The target was an AAA+ ATPase domain-containing protein, or possibly one domain of it: MTSKRVGVRSLREELPEVLREVSETGQPVTVTRHGQPMATIVPGVPAPLSARPRIIALTSLKGGVGKTTLTMHLAAAIAQTGEAVVVLDADEEVSALRWQQHAQAEGVTLPFRVQAADRNSLMRQARQLAQAGQTVVIDTPPNNREVLKSAATVADVVLVPVLPTGMDIDRLATTLELLADLEAALPRFNYAIVLNRFDARKGMAHEANAALNSHPRLETVVRSLSAYEKVFGGSPTELAQFREIWEEILGAMGGPA

The starting binder was a nanobody, numbered sequentially along its chain: QVQLQESGGGLVQPGGSLRLSCAASGDTFRIYAMGWYRQAPGHQRELVAVKDNEGNTKYTESVKGRFTISRDNARKMVYLQMNSLKPEDTAVYYCNADVRNSPSGRGISYNYWGQGTQVTVSS

The predicted pose of the binder on its target:
Amino acid sequence: MTSKRVGVRSLREELPEVLREVSETGQPVTVTRHGQPMATIVPGVPAPLSARPRIIALTSLKGGVGKTTLTMHLAAAIAQTGEAVVVLDADEEVSALRWQQHAQAEGVTLPFRVQAADRNSLMRQARQLAQAGQTVVIDTPPNNREVLKSAATVADVVLVPVLPTGMDIDRLATTLELLADLEAALPRFNYAIVLNRFDARKGMAHEANAALNSHPRLETVVRSLSAYEKVFGGSPTELAQFREIWEEILGAMGGPA
Amino acid sequence: QVQLQESGGGLVQPGGSLRLSCAASGDTFRIYAMGWYRQAPGHQRELVAVKDNEGNTKYTESVKGRFTISRDNARKMVYLQMNSLKPEDTAVYYCNADVRNSPSGRGISYNYWGQGTQVTVSS
Repeated sequence: MTSKRVGVRSLREELPEVLREVSETGQPVTVTRHGQPMATIVPGVPAPLSARPRIIALTSLKGGVGKTTLTMHLAAAIAQTGEAVVVLDADEEVSALRWQQHAQAEGVTLPFRVQAADRNSLMRQARQLAQAGQTVVIDTPPNNREVLKSAATVADVVLVPVLPTGMDIDRLATTLELLADLEAALPRFNYAIVLNRFDARKGMAHEANAALNSHPRLETVVRSLSAYEKVFGGSPTELAQFREIWEEILGAMGGPA
Repeated sequence: QVQLQESGGGLVQPGGSLRLSCAASGDTFRIYAMGWYRQAPGHQRELVAVKDNEGNTKYTESVKGRFTISRDNARKMVYLQMNSLKPEDTAVYYCNADVRNSPSGRGISYNYWGQGTQVTVSS
């Protein structure tokens, strides 16, 4: 494969296309001025998975799966370890930001902060926070493939909550198809399904659990607790399952190098 | 913590054959599945073939009957035998390893990629 060269003046006009080509093909482009090499544009390189994960995204195809509650509890559990944590609220309804605002109005201090993100800045904001030593938890809008892809592109791990109901299990095939498409399309895509609102007393919960056994899914399930339904605007305190989730994420990144 | 190295790409005439190889190193006992993907200019990366620890295989429709994936688990190798090559098969081919924190196939799916090897079917 011959190396591609582009002049500085041409690059001003062609930059988006050059970046797209480098990203898609992996082939470097040498930037020249007066025939002299100045710089080389190379593909972005994901951090090795042996590094501690810095960016976790929660994504879903369907609203109402408890994603924001999971986001806030996971963030609190991570903060409990002494990590500096930021929640990026990319949801159009800004549920995580509203939660923080409500907590502040009630005099409740969250162990992390919530920051707004939009689809145009999400990846940049997440990367900048991670580079500054923050652990980032991204709350994404439901059923928004563009934002989901942006979050998946930047995340070290993507968590996909599903509910143990007939409707959510019926939609599992669609979710798995999307995950397969993302896996093929993204240079790095690490993910697991999380079974949320598990209630062992219900037959459908056991059917849902069995249906997920052969798929990438966390061993940890999130039980249906009344505390999760009542906590909006307060500090998350029922953290045991979320500490388990965090430990599962950390263990999957491997042992000592 | 899995490193992948592809080899075997090159230029071949339509109707010809190539055999791609991929060697995995590092924390390879946690590999659940290995496979091949390809990306042609202007297209998204697509699955070509994958083989899991249980011996199950999956192929994209356009290569069924022409391509065969195999694994040598002792050497941590995956191979793609490509027969009856067509100009449409021209792409960069990437080795993939799907690493899980459980040998049962549960846990987080972590995807590792090689740097790719070019296959060009001349026309």

Every structure and every effect on binding described here was computed, and none was measured.

## Trial 1: Arg30, Gly107 and Tyr112

Per the model, R30K/G107S/Y112K probably impaired recognition of the target. The mutations exchanged one positive side chain for another in the binder's CDR1 loop, and in CDR3 gave a glycine a small polar side chain and replaced an aromatic ring with a charge. Neither design could be placed reliably on the target, so no contacts explained the decline. The starting nanobody remained the parent, the best design so far.

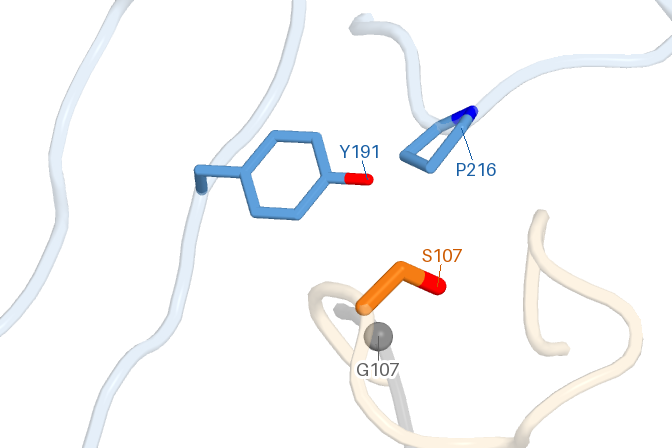
G107S near target Tyr191 and Pro216, with the old binder laid onto the new pose, the old side chain gray, the new one orange and target residues blue. Each close-up shows one of several predicted models, with close polar atoms joined by dashes; the text follows the consensus of the predictions, so the two can differ.

## Trial 2: Arg106, Ser109 and Tyr110

The modelled interface after R106K/S109P/Y110L was plausibly less stable. All three mutations lay in CDR3. Proline restricts the backbone and removes an amide hydrogen, which may have mattered, but the binding position was still uncertain and no single mutation could be blamed. The parent was kept.

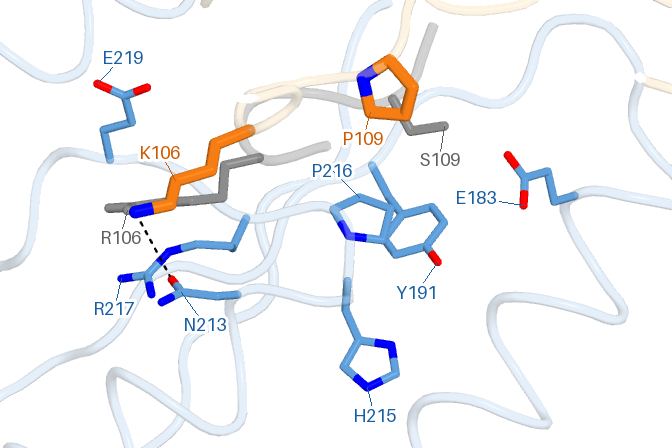
R106K and S109P, with target residues including Glu183, Tyr191, Arg217 and Glu219.

## Trial 3: Ser109

Of the parent and the S109R variant, the better predicted binder was the variant, by a wide margin. Where the serine design had no dependable position on the target, this one settled into place. The new CDR3 arginine formed a salt bridge with target Glu183 and packed against that residue, Tyr191 and Pro216, while its backbone hydrogen-bonded to the backbone of Tyr191.

Arginine probably suited the site because its long stem could lie along two rings while its charged tip reached an acid. Serine could do neither. S109R was carried forward.

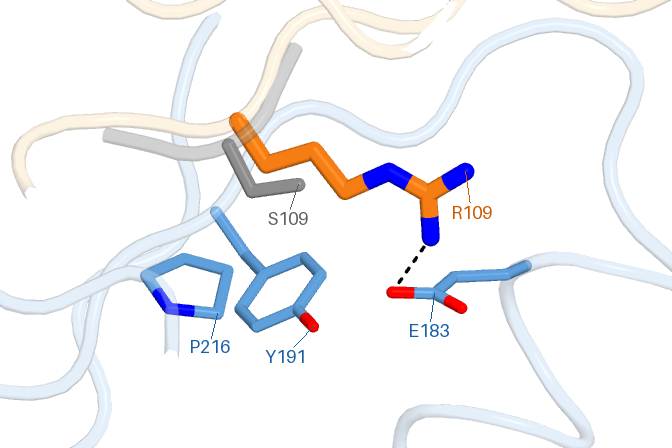
S109R with target Glu183, Tyr191 and Pro216.

## Trial 4: Tyr110

Y110F seemed to help predicted binding. Before and after, this CDR3 ring rested against target Asn190, Ala252 and Met253. Elsewhere, binder Gln44 lost its packing against target Ala185.

Those contacts did not explain the gain by themselves. One reading was that the tyrosine hydroxyl, which had no hydrogen bond to the target, was a burden beside the nonpolar alanine and methionine. Phe110 became part of the parent.

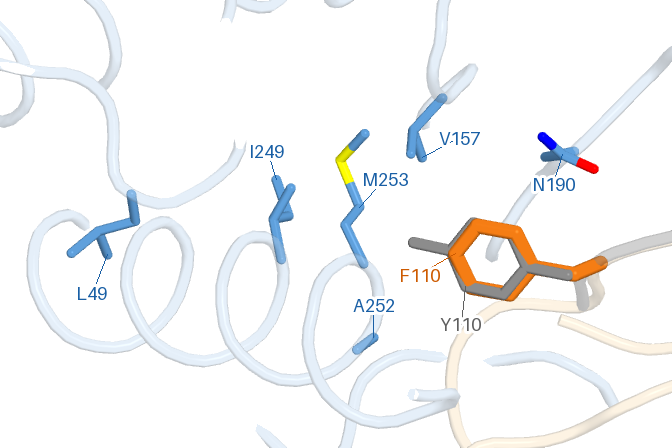
Y110F among target residues including Asn190, Ala252 and Met253.

## Trial 5: Ser102 and Asn111

With S102K/N111R in place, the binder underperformed the parent in the prediction. In CDR3, Lys102 packed against target Glu219, which the serine had only grazed. Arg111 gave up the asparagine's hydrogen bond to the target's Phe189 backbone and instead engaged Glu183 through a salt bridge and a hydrogen bond to its backbone. Binder Arg109 picked up the Phe189 bond.

However, the binder's framework Arg45 lost its hydrogen bonds to the backbone of target Ala184 and Leu186, and binder Arg106 stopped packing on Glu219. The added positive residues may have competed with arginines already serving these acids. Both mutations were dropped.

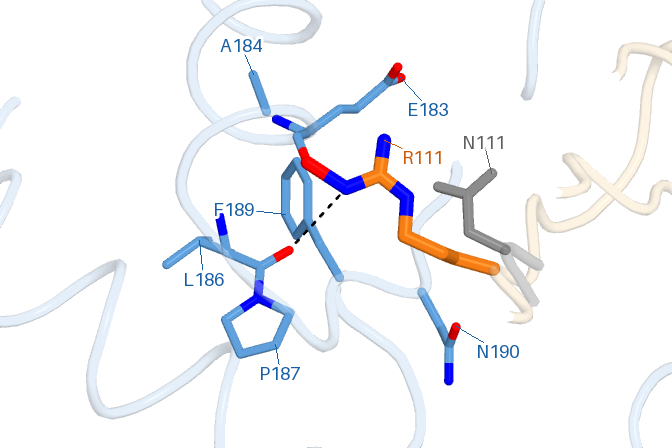
N111R with target residues including Glu183, Phe189 and Asn190.

## Trial 6: Arg106

According to the model, R106A probably weakened recognition of the target. This CDR3 arginine had made a salt bridge with target Glu219, hydrogen-bonded to Asn213, and packed against Arg217 and Glu219. Alanine kept only the packing against Arg217.

Shortening the side chain also removed a positive charge from beside the target's Arg217, but the lost polar contacts apparently outweighed any relief from repulsion. Arg106 stayed.

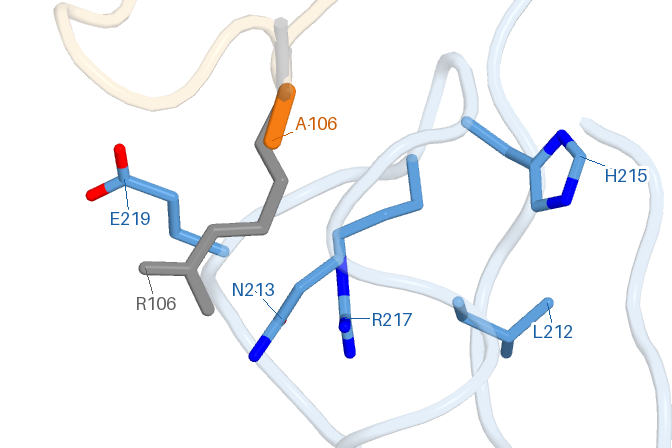
R106A with target residues including Asn213, Arg217 and Glu219.

## Trial 7: Arg106 and Gly107

After R106S/G107A, the computed interface was plausibly far less stable. Ser106 only brushed target Arg217 and Glu219, and the arginine's salt bridge and its hydrogen bond to Asn213 disappeared. Ala107 preserved the glycine's backbone hydrogen bond with Arg217, and binder Asn101 gained one to the backbone of target Ala252.

Again, a short residue at 106 seemed unable to stand in for arginine. Losing glycine's flexibility might have added to the cost, but that mutation was not tested alone. The parent was unchanged.

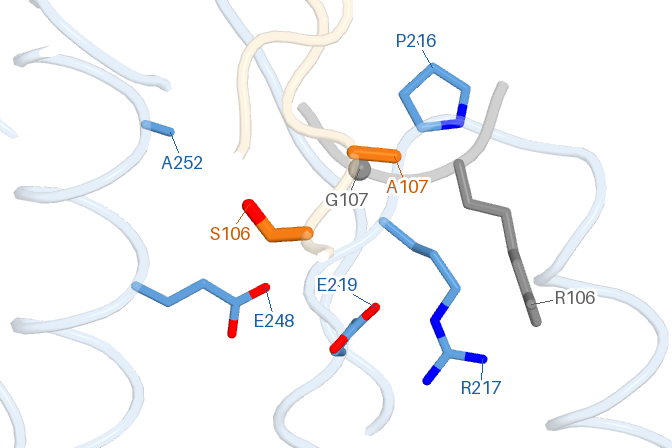
R106S and G107A near target Pro216, Arg217 and Glu219, with the old binder laid onto the new pose.

## Trial 8: Ser104 and Arg109

Between the parent and the S104G/R109N variant, the parent was predicted to be much the better binder. In CDR3, Gly104 lost the serine's faint touch on target Glu219. Asn109 still packed on Tyr191 and Pro216 and kept the backbone pairing with Tyr191, but it offered Glu183 only a hydrogen bond in place of a salt bridge.

Binder Asp98 now lay near that acid, a like-charge pairing, and binder Arg45 again lost its backbone hydrogen bonds to the target. A few new contacts, including one from binder Tyr32 to the backbone of target Ser214, did not compensate. Given trial 3, losing Arg109 was the likelier cause. Neither mutation was retained.

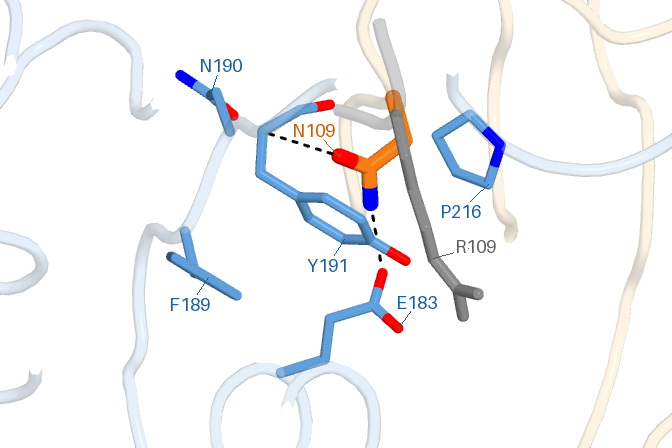
R109N with target residues including Glu183, Tyr191 and Pro216.

## Trial 9: Glu54, Asn101 and Asn111

E54G/N101S/N111D appeared to help binding in the model. Position 54, in CDR2, had no lasting target contact in either form. In CDR3, Ser101 packed on target Ala252 just as asparagine had. Asp111 kept the hydrogen bonds to target Phe189 and Asn190 and added packing against Phe189.

Along the loop, binder Arg100 gained a hydrogen bond to the backbone of target Ser214, and binder Ser102 and Ser104 both bonded to Glu219. CDR3 seemed better seated overall, though no one mutation could take the credit. All three were carried forward.

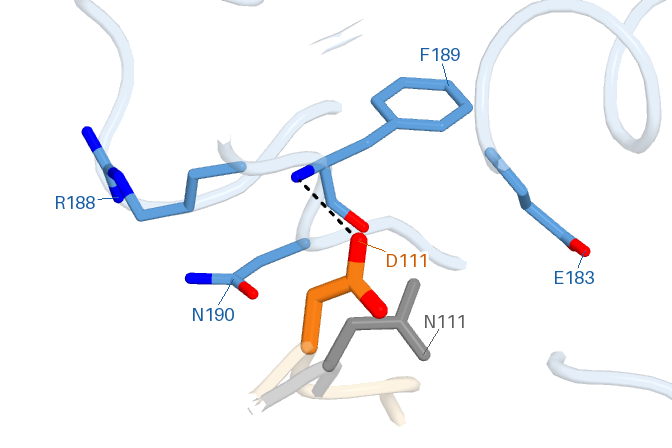
N111D with target Glu183, Arg188, Phe189 and Asn190.

## Trial 10: Ser101

Carrying S101D, the binder roughly matched the parent in predicted binding. Aspartate kept the serine's packing on target Ala252 but brought a negative charge close to Glu248. The hydrogen bonds just gained by binder Arg100, Ser102 and Ser104 vanished, while binder Arg30 formed one to the Ala252 backbone.

The contacts suggested a larger penalty than appeared, so perhaps this position was forgiving and those bonds were not decisive. The parent kept Ser101.

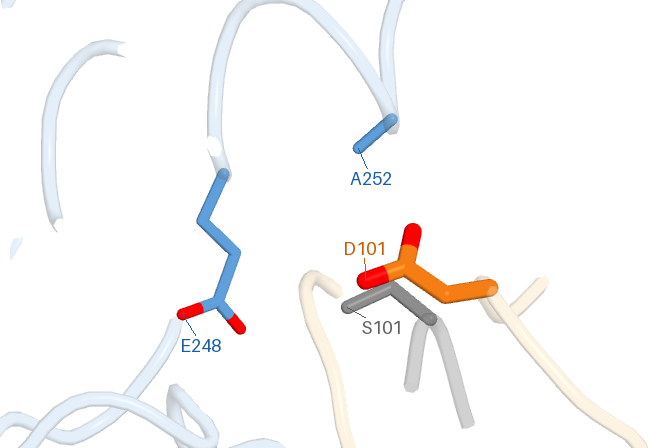
S101D with target Glu248 and Ala252.

## Trial 11: Arg100

Per the model, R100V probably impaired recognition severely. This CDR3 arginine had packed on target Pro216 and hydrogen-bonded to the Ser214 backbone, whereas the short, nonpolar valine scarcely reached Pro216. Binder Arg106 lost its bond to the backbone of target Asn213, and binder Ile108 traded contact with target Ala192 for Ala252.

Binder Asp98 also came close to target Glu183. Since trial 10 had lost the Ser214 bond at little cost, Arg100 likely contributed through its reach and charge as well, helping to position the loop. The mutation was discarded.

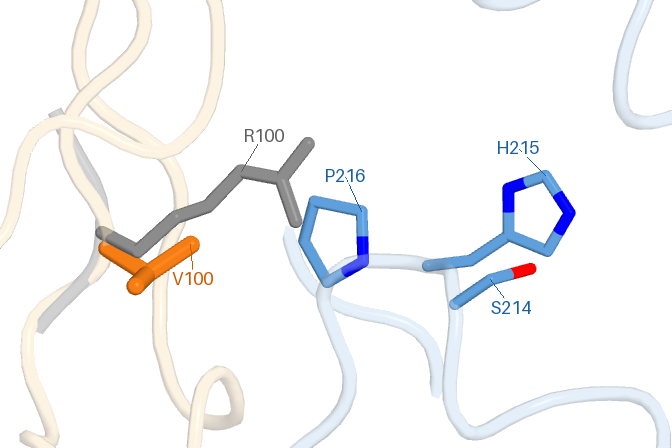
R100V with target Ser214, His215 and Pro216.

## Trial 12: Tyr32

The predicted interface after Y32I was plausibly less stable. This CDR1 tyrosine had only skimmed target Ser214, and isoleucine made no steady contact. New contacts, from binder Gly42 to target Thr40 and binder Phe110 to target Leu49, did not rescue it.

So faint a lost contact hardly explained the decline, and the ring may instead have supported the binder's own loops. Tyr32 was kept.

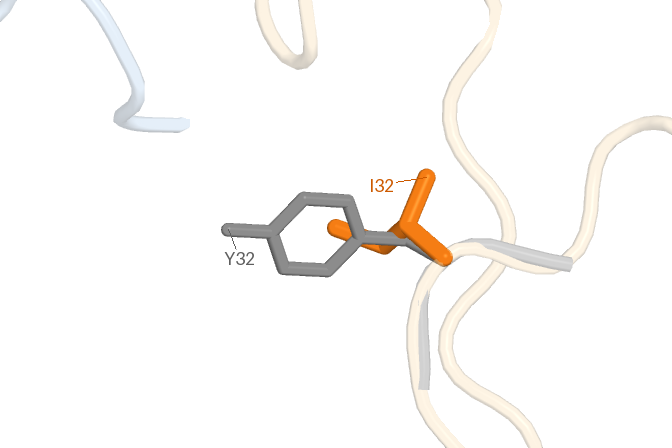
Y32I, with the old binder laid onto the new pose and no target residue close enough to draw.

## Trial 13: Asp27, Phe29 and Phe110

Of the parent and the D27E/F29Y/F110I variant, neither was clearly the better predicted binder. The two conservative CDR1 mutations had no steady target contact before or after. Ile110 retained the ring's packing on target Asn190 and Ala252 but lost Met253, while binder Ile108 gained contact with Ala252.

At least in this combination, a nonpolar side chain at 110 seemed to suffice without being aromatic. With nothing gained, the parent stayed.

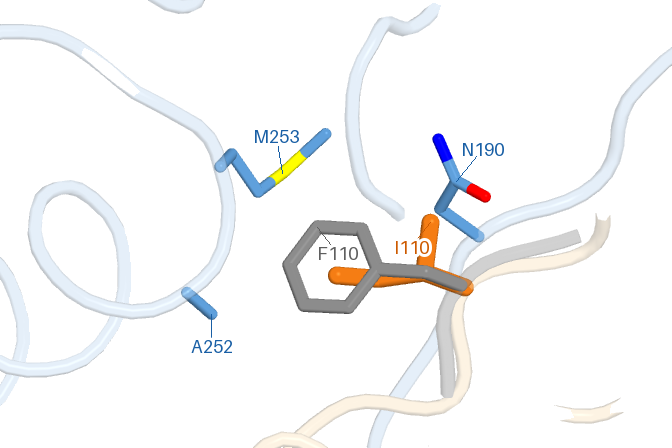
F110I with target Asn190, Ala252 and Met253, the old binder laid onto the new pose.

## Trial 14: Asn56 and Ser102

N56S/S102N seemed to benefit computed binding. Position 56, in CDR2, made no persistent target contact either way. In CDR3, Asn102 kept the serine's hydrogen bond to target Glu219 but not its packing, and binder Ser104 lost its own bond to that acid. Meanwhile, target Ala252 gained packing from binder Ile108 and a hydrogen bond to its backbone from binder Arg30.

A small repositioning of the loops may have helped, although the contacts did not clearly explain the gain or separate the two mutations. Both entered the parent.

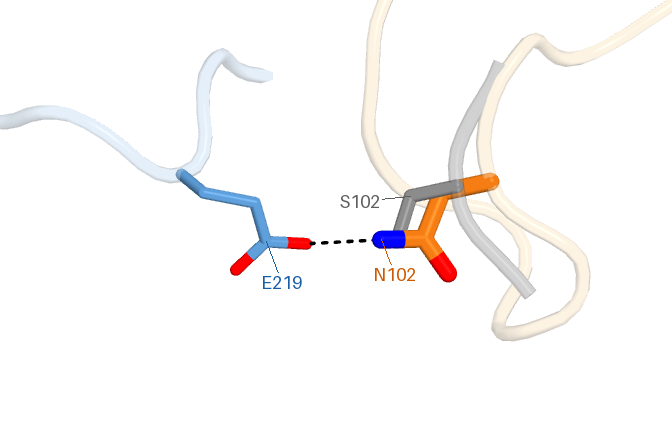
S102N with target Glu219.

## Trial 15: Arg106 and Asp111

With R106Y/D111N in place, the binder was predicted to fall short of the parent. Tyr106 packed on target Arg217 and Glu219 and hydrogen-bonded to Arg217, but gave up the Glu219 salt bridge and the bonds to Asn213. Asn111 exchanged the aspartate's contacts with target Arg188, Phe189 and Asn190 for a hydrogen bond to the Glu183 backbone.

Scattered gains elsewhere, such as binder Trp113 packing on target Pro187, did not offset the losses. Bulk at 106 appeared to be no substitute for charge, though either mutation could have contributed. The parent was retained.

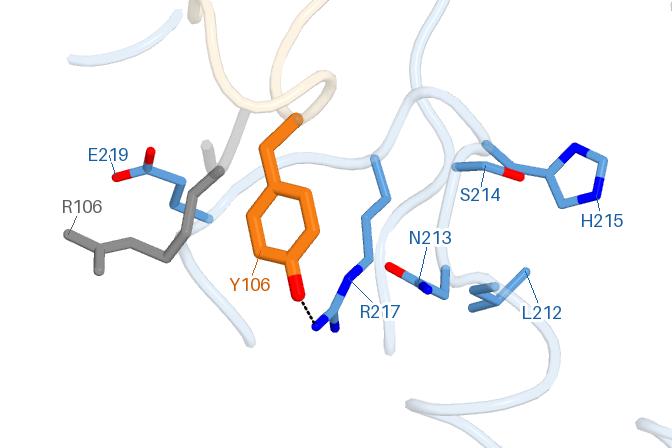
R106Y with target residues including Asn213, Arg217 and Glu219.

## The final design and what the target favors

The best design came from trial 14 and carried E54G/N56S/N101S/S102N/S109R/Y110F/N111D. It was predicted to bind far better than the starting nanobody, with a confidently modelled interface.

Its sequence was: QVQLQESGGGLVQPGGSLRLSCAASGDTFRIYAMGWYRQAPGHQRELVAVKDNGGSTKYTESVKGRFTISRDNARKMVYLQMNSLKPEDTAVYYCNADVRSNPSGRGIRFDYWGQGTQVTVSS

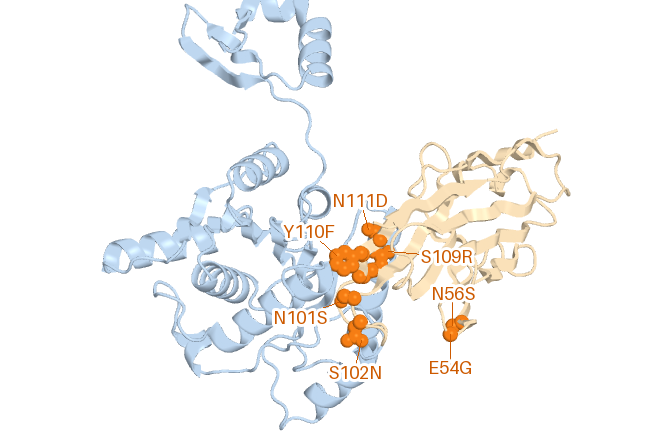
The final complex, with the target pale blue, the binder pale orange and side chains that differ from the start as orange spheres.

The predictions favored an interface carried by CDR3, with three arginines in distinct roles. Binder Arg109 paired with target Glu183 and lay along Tyr191 and Pro216, Arg106 joined Glu219 and Asn213, and Arg100 reached Ser214 and Pro216.

They also favored nonpolar packing, with binder Phe110, or possibly isoleucine, against target Ala252, and binder Ile108 among target Val157, Ala192, Leu218, Ile249 and Ala252, although 108 was never varied. Compact polar residues at binder positions 102 and 111 appeared to suit target Glu219 and Phe189 respectively, but were only tested in combinations. Outside CDR3, binder Arg45 held the backbone of target Ala184 and Leu186.

The changes to avoid, by these predictions, were shortening or neutralizing the three CDR3 arginines, replacing binder Tyr32 with isoleucine, and adding positive charges at 102 and 111 together, beside target acids that already had partners.